The binder covered a surface of the NIPSNAP domain-containing protein from Levilactobacillus brevis where helices and loops met several strand residues. The binder was a 75-residue miniprotein with an N-terminal loop and two helices.

Target sequence: MIELEGFPVIQGREVVVHEWMKFLQDHQAAVIETLPAEHMRVESLFSTTINGRLYLFWYSLQSAKGADVSTSTSWVDQQHVAYWRQCIDEGQPSLKMKLENHFESTIDH

Starting binder sequence: QIYKPPSEKTDEELEENLAKFEVELVEQKAKLAAAKADTTKSKKAQQEVIDQTKRKIAFILDQMAGILAEMKKRQ

A model of the two together, with the target as the first chain:
């Protein structure tokens, strides 16, 4: 299952978003260790500005429905949720993408 | 991973999440007590484990409070 969804950042929290992204980068090995329970093969985060508002986009490739991050016992996941609650404007709609096409090559493994 | 707040979860998901947090809370409280009693580490190392465990407990309690508030709202 492939998903792509963009979430608006609360205006004024852009510096905290930068800290959040650096936190994930600084703890990359620990973040990667959380992915098997989520059946997450690939997870990528992107940012962009749309009409003056910062957005964070999650791309995910999952082999099956995975564990809910909201109940994770991993310290890095709990800090991630804490950052989410500080930064994401849950009162505004997300940008949910419809998957139109997906192609994978197996020639390189 | 995308975080789904309690308002976006089904009643079944809320009950399942709450049960998971209740189990984890018991485990973390036991870990905290053990960390406070553990004198095999330096005072600094012992305090770091205590502080980390307290942060996990605070996170769990905050998440449980959000779940319970949403369940009450739906009554």
């Amino acid at each position: 299952m492939i998903e792509l969804e963009g979430f608006p950042v609360i205006q004024g929290r852009e510096v905290v978003v930068h800290e959040w992204m650096k936190f994930l980068q600084d703890h990359q090995a620990a973040v990667i260790e959380t992915l098997p329970a989520e059946h997450m093969r690939v997870e990528s985060l992107f940012s962009t500005t749309i009409n003056g508002r910062l957005y964070l986009f999650w791309y995910s490739l999952q082999s099956a429905k995975g564990a809910d991050v909201s109940t994770s016992t991993s310290w890095v996941d709990q800090q991630h949720v804490a950052y989410w609650r500080q930064c994401i404007d849950e009162g505004q709609p997300s940008l949910k993408m419809k998957l139109e096409n997906h192609f994978e090559s197996t020639i390189d493994h | 991973q995308i975080y789904k707040p309690p308002s976006e979860k089904t009643d079944e998901e809320l009950e399942e999440n709450l049960a998971k947090f209740e189990v984890e809370l018991v485990e973390q409280k036991a870990k905290l007590a053990a960390a406070k009693a553990d004198t095999t580490k330096s005072k600094k190392a012992q305090q770091e484990v205590i502080d980390q465990t307290k942060r996990k407990i605070a996170f769990i309690l905050d998440q449980m409070a959000g779940i319970l508030a949403e369940m009450k709202k739906r009554q």

All structures were computed, and every statement about binding rested on a prediction for the interface, not on a measurement. Each variant was made from the running best, initially the starting design, and compared with it. Substitutions always refer to the binder.

The first variant carried K56T in helix 2. The starting design could not be placed reliably on the target, so the lysine had no assignable partners. Predicted binding was essentially unchanged. The variant's placement was just as uncertain, allowing no structural interpretation, and the starting design was retained.

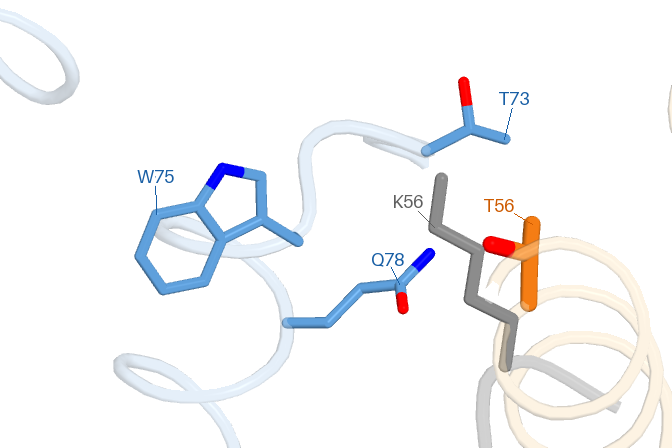
Binder substitution K56T near target T73, W75 and Q78, with the old side chain gray, the new one orange and target residues blue. In every panel, a dashed line is a polar contact in that particular model; the discussion ignores those that don't recur across predictions.

F21L exchanged an aromatic side chain in helix 1, likewise without defined contacts, for a smaller aliphatic one. Predicted binding was far stronger, and this variant became the running best. The binder now adopted a well-defined position, with L21 against target T71. Leucine may have fitted more easily than phenylalanine between the binder's helices and this target loop.

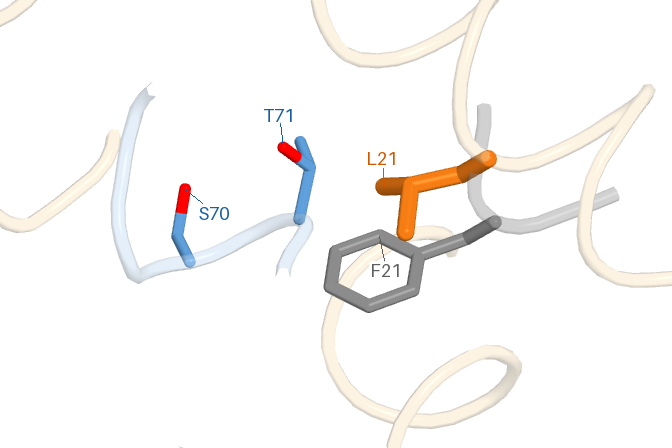
Binder substitution F21L beside target S70 and T71.

Q1F+N17L made two polar positions hydrophobic. Binder Q1 had rested against target E38 and V69 and hydrogen-bonded to the backbone of A67 and V69, while its own backbone bonded to target E43 and H80. Binder N17, in helix 1, had hydrogen-bonded to target D68 and touched T71. The calculation strongly disfavored the pair, and no reliable placement remained. Loss of side-chain hydrogen bonding was a plausible cause, although neither substitution could be blamed individually.

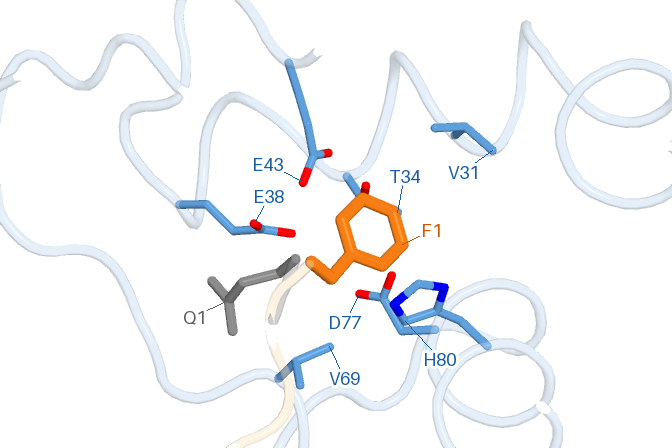
Binder substitution Q1F among target T34, E38, E43, V69, D77 and H80.

In Y3L+N17K, the same asparagine became lysine, and leucine replaced a loop tyrosine that had lain against target V69, S70, V81, W84 and R85. This variant scored far below the running best. Its position on the target was again unresolved. Removing a broad aromatic contact together with the asparagine's hydrogen bond may have left too little to hold the binder in place.

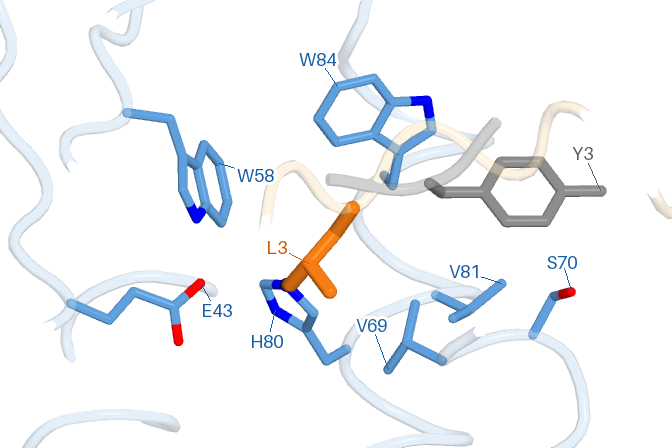
Binder substitution Y3L with target V69, S70, V81 and W84 nearby.

Q63H altered a helix 2 glutamine that had leaned on target S70. The substitution was predicted to weaken binding. Histidine kept that contact, but the hydrogen bond from binder N17 to target D68 disappeared, suggesting that the stiffer ring shifted the binder against the target loop.

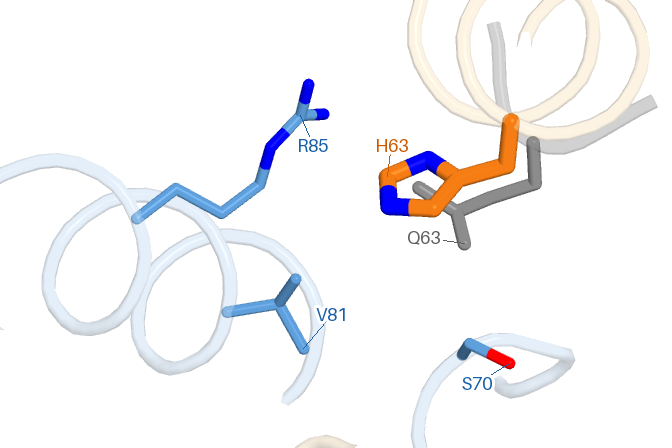
Binder substitution Q63H near target S70, V81 and R85.

L21F+I60T restored phenylalanine where leucine had met target T71, and changed a helix 2 isoleucine that had only grazed target T73. Predicted binding was much weaker. Binder F21 still touched target T71, whereas T60 had no persistent partner. Binder Q63 gained a hydrogen bond to target R85, but packing was lost between binder Y3 and target V69, and from binder F59 and Q63 to target S70. The result agreed with a preference for leucine at position 21, though I60T may have contributed.

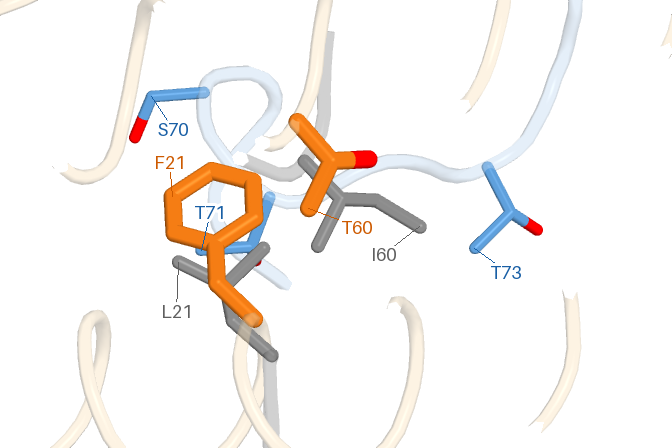
Binder substitutions L21F+I60T alongside target S70, T71 and T73.

K20T shortened a helix 1 side chain that had rested on target T71. The variant scored about level with the running best and was not kept. Threonine preserved the contact, while binder Q63 gained a hydrogen bond to the backbone of target S70 and binder N17 lost its bond to target D68. A positive charge therefore seemed unnecessary at position 20.

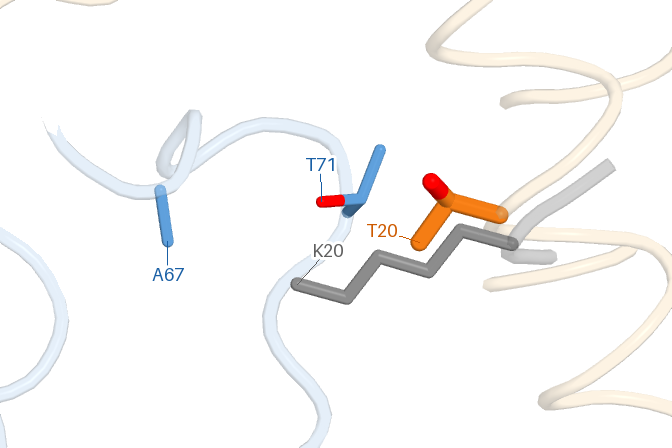
Binder substitution K20T next to target A67 and T71.

Q1K+E8K placed two lysines in the N-terminal loop. Binder Q1 had sat against target E38 and V69 within its hydrogen-bond network, while E8 had lacked a lasting contact. Together the substitutions were predicted to boost binding, and both were carried forward. Binder K1 formed salt bridges with target E38 and D77, hydrogen-bonded to T34 and kept the backbone bonds to E43 and H80. Binder K8 engaged target E90 through a salt bridge and a bond to its backbone. Both lysines plausibly complemented the acidic surface, but their contributions were not separated.

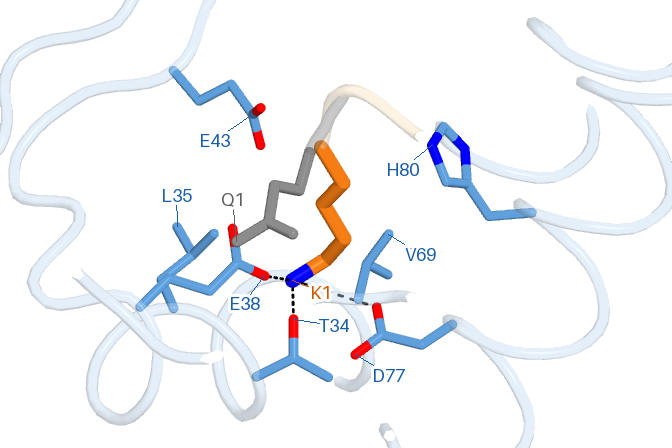
Binder substitution Q1K surrounded by target T34, E38, E43, V69, D77 and H80.

Y3K put lysine in place of the tyrosine spanning target V69, S70, V81, W84 and R85. It was heavily disfavored by the calculation. The lysine retained contact with target V81, W84 and R85 and formed a salt bridge with E90, but no longer reached V69 or S70. Binder P5 lost its packing against target E90, and binder K8 its bond to that residue's backbone. The new charge pair apparently could not compensate for the ring and the disturbed loop contacts.

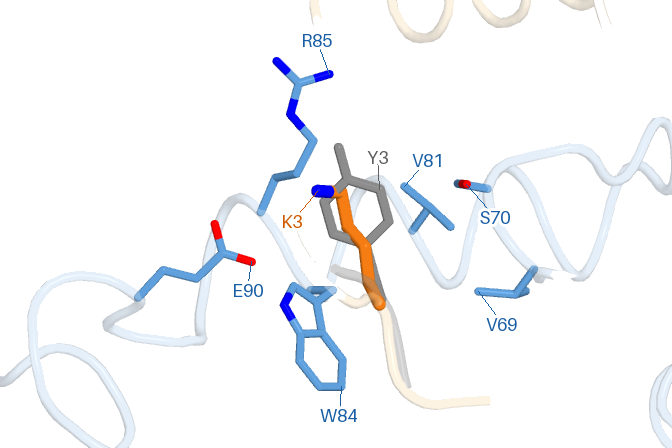
Binder substitution Y3K facing target V81, W84, R85 and E90.

I2F enlarged the loop residue that had nestled against target F7, W58 and W84. The change was predicted to diminish binding sharply. Phenylalanine touched the target strand residues E5, F7 and W58 but lost W84, and the adjacent binder K1 no longer packed against target E38. This aromatic pocket probably suited a compact, branched side chain better than another ring.

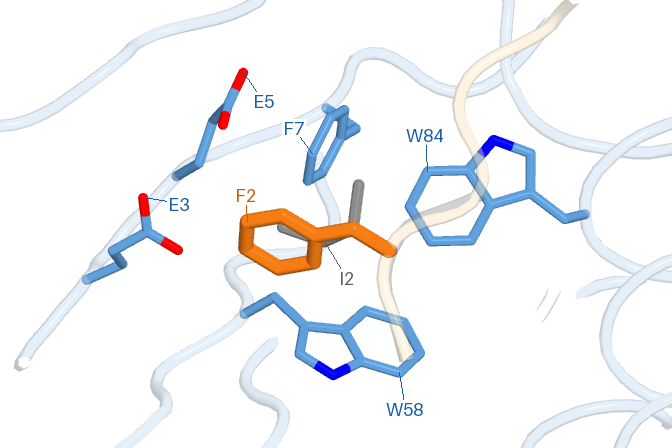
Binder substitution I2F amid target E5, F7, W58 and W84.

Y3L, now made alone, replaced the ring that had covered target V69, S70, V81, W84 and R85. Predicted binding was weaker. Leucine reached only target S70, V81 and W84, and binder K8 lost its salt bridge and hydrogen bond to target E90. Its hydrophobic character may explain why it cost less than lysine had.

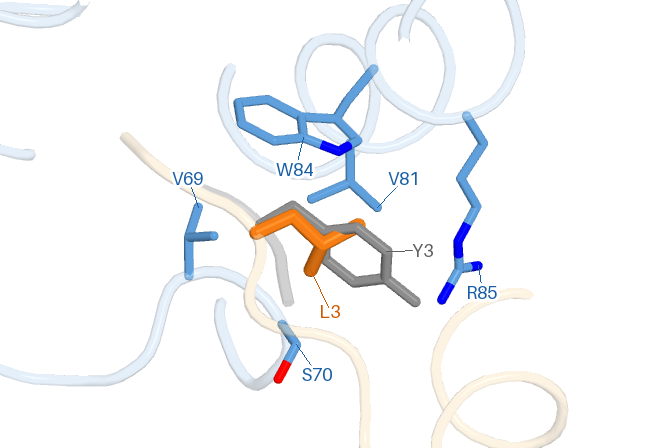
Binder substitution Y3L against target V69, S70, V81, W84 and R85.

E24H changed a helix 1 glutamate that had touched target T73. The calculation favored this variant, which became the running best. Histidine kept the contact and added a hydrogen bond to the backbone of target T71, although binder Y3 lost target V69 and binder Q63 lost a bond to the backbone of target S70. The new bond, and perhaps the removal of negative charge near an acidic target, seemed to outweigh those losses.

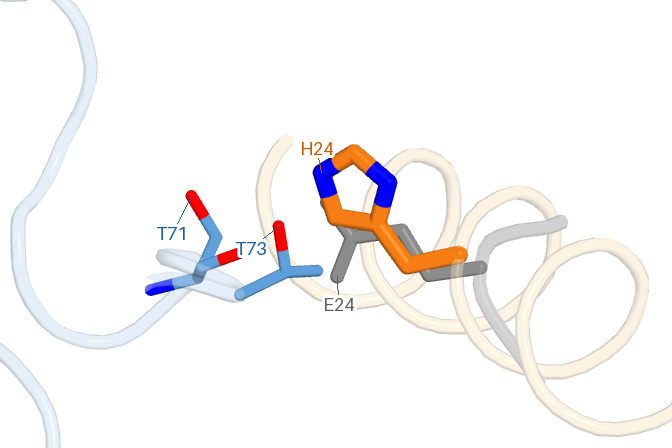
Binder substitution E24H beside target T71 and T73.

Q63K introduced a charge where glutamine now only brushed target S70, V81 and R85. The variant scored far below the running best. Lysine packed against target S70 and bonded to its backbone. Meanwhile, binder Y3 traded target S70 for V69 and lost its backbone hydrogen bond to W84, and binder K56 lost its bond to the backbone of target T73. As with histidine, a replacement here appeared to unsettle contacts elsewhere.

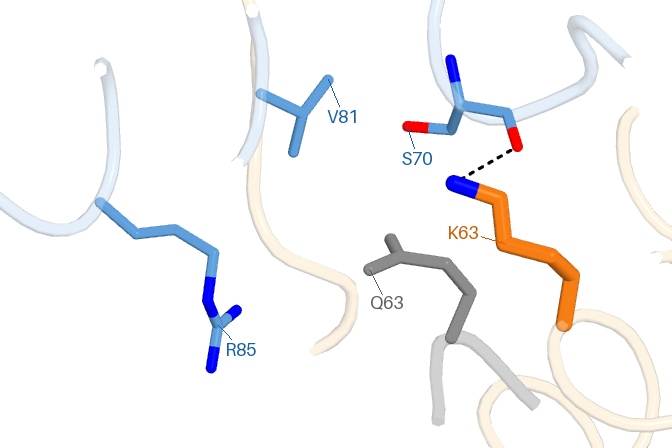
Binder substitution Q63K close to target S70, V81 and R85.

K1R+K9M replaced two loop lysines. Binder K1 had formed salt bridges with target E38 and D77, and binder K9 had paired with target D68 and hydrogen-bonded to S70. The combination was predicted to weaken binding greatly. Arginine kept the salt bridges and added one to target E43, but methionine merely skimmed D68 and S70, and binder Y3 lost its backbone bond to target W84. Losing the polar contacts of binder K9 was a plausible cause, although a penalty from the bulkier arginine could not be excluded.

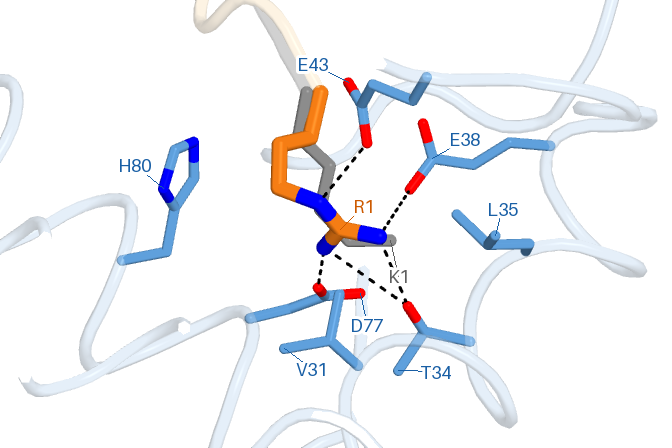
Binder substitution K1R among target T34, E38, E43, D77 and H80.

N17H altered the helix 1 asparagine, which at this stage lay against target D68 and T71. Predicted binding hardly moved, and the running best was retained. Histidine touched the same residues, suggesting that either polar side chain could serve here.

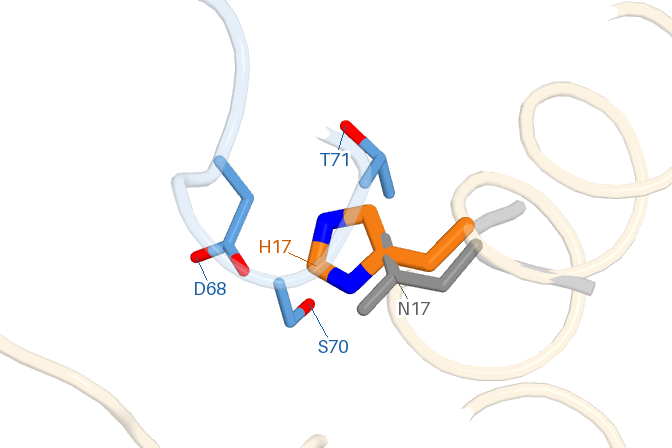
Binder substitution N17H near target D68, S70 and T71.

K44A trimmed a helix 2 lysine that had no persistent contact with the target. The calculation was indifferent to the change, which was not carried forward. Alanine had no partner either, as expected for a position away from the interface.

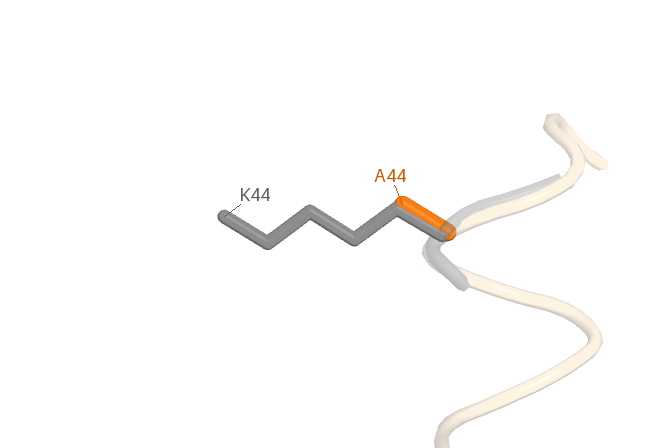
Binder substitution K44A, with no target residue near enough to be drawn.

Y3L+K56T combined changes in the loop and helix 2. Binder Y3 had contacted target S70, V81, W84 and R85, with a backbone bond to W84, while binder K56 had touched target T73 and bonded to its backbone. The variant scored about the same as the running best and was not adopted. Leucine kept the packing partners but not the backbone bond, and binder P5 and K8 disengaged from target E90. Binder T56 stayed against target T73 and hydrogen-bonded to Q78, and binder Q63 bonded to target R85. These gains may have offset the cost of leucine, although the background also differed by E24H from the test of Y3L alone.

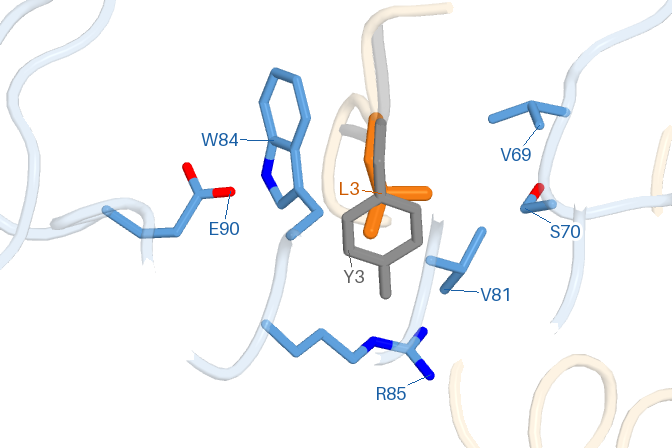
Binder substitution Y3L shown with target S70, V81, W84, R85 and E90.

The best design overall carried Q1K+E8K+F21L+E24H. Its predicted binding was far stronger than that of the starting design, and its interface was modelled with confidence.

Final binder sequence: KIYKPPSKKTDEELEENLAKLEVHLVEQKAKLAAAKADTTKSKKAQQEVIDQTKRKIAFILDQMAGILAEMKKRQ

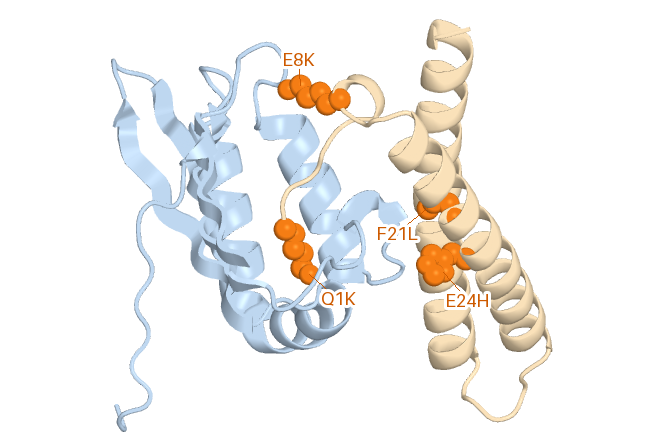
The whole final complex, with the target pale blue, the binder pale orange and side chains differing from the start as orange spheres.

The predictions favored a binder whose N-terminal loop combined positive charge with closely fitted hydrophobic groups. Lysines at positions 1, 8 and 9 met target E38 and D77, E90, and D68, respectively, though none was tested alone. Position 2 was best served by the branched isoleucine against target F7, W58 and W84, and position 3 by tyrosine across target S70, V81, W84 and R85. In helix 1, the calculation preferred leucine at position 21 against target T71, and histidine at position 24 bonding to that residue's backbone. Binder F59 packed against target S70, Q78 and V81, and binder E16 and D62 formed salt bridges with target K65 and R85, but these positions were never varied. N17H, K20T and K44A were tolerated.

The predictions argued against phenylalanine at binder position 2 or 21, lysine at position 3, and histidine or lysine in place of Q63. Leucine at position 3 was costly alone and broke even only alongside K56T. Variants that made position 1, 9 or 17 hydrophobic were also disfavored, though each carried a second substitution. An added salt bridge or hydrogen bond was not sufficient in itself, and the favored designs kept the N-terminal loop seated against the target's acidic and aromatic residues.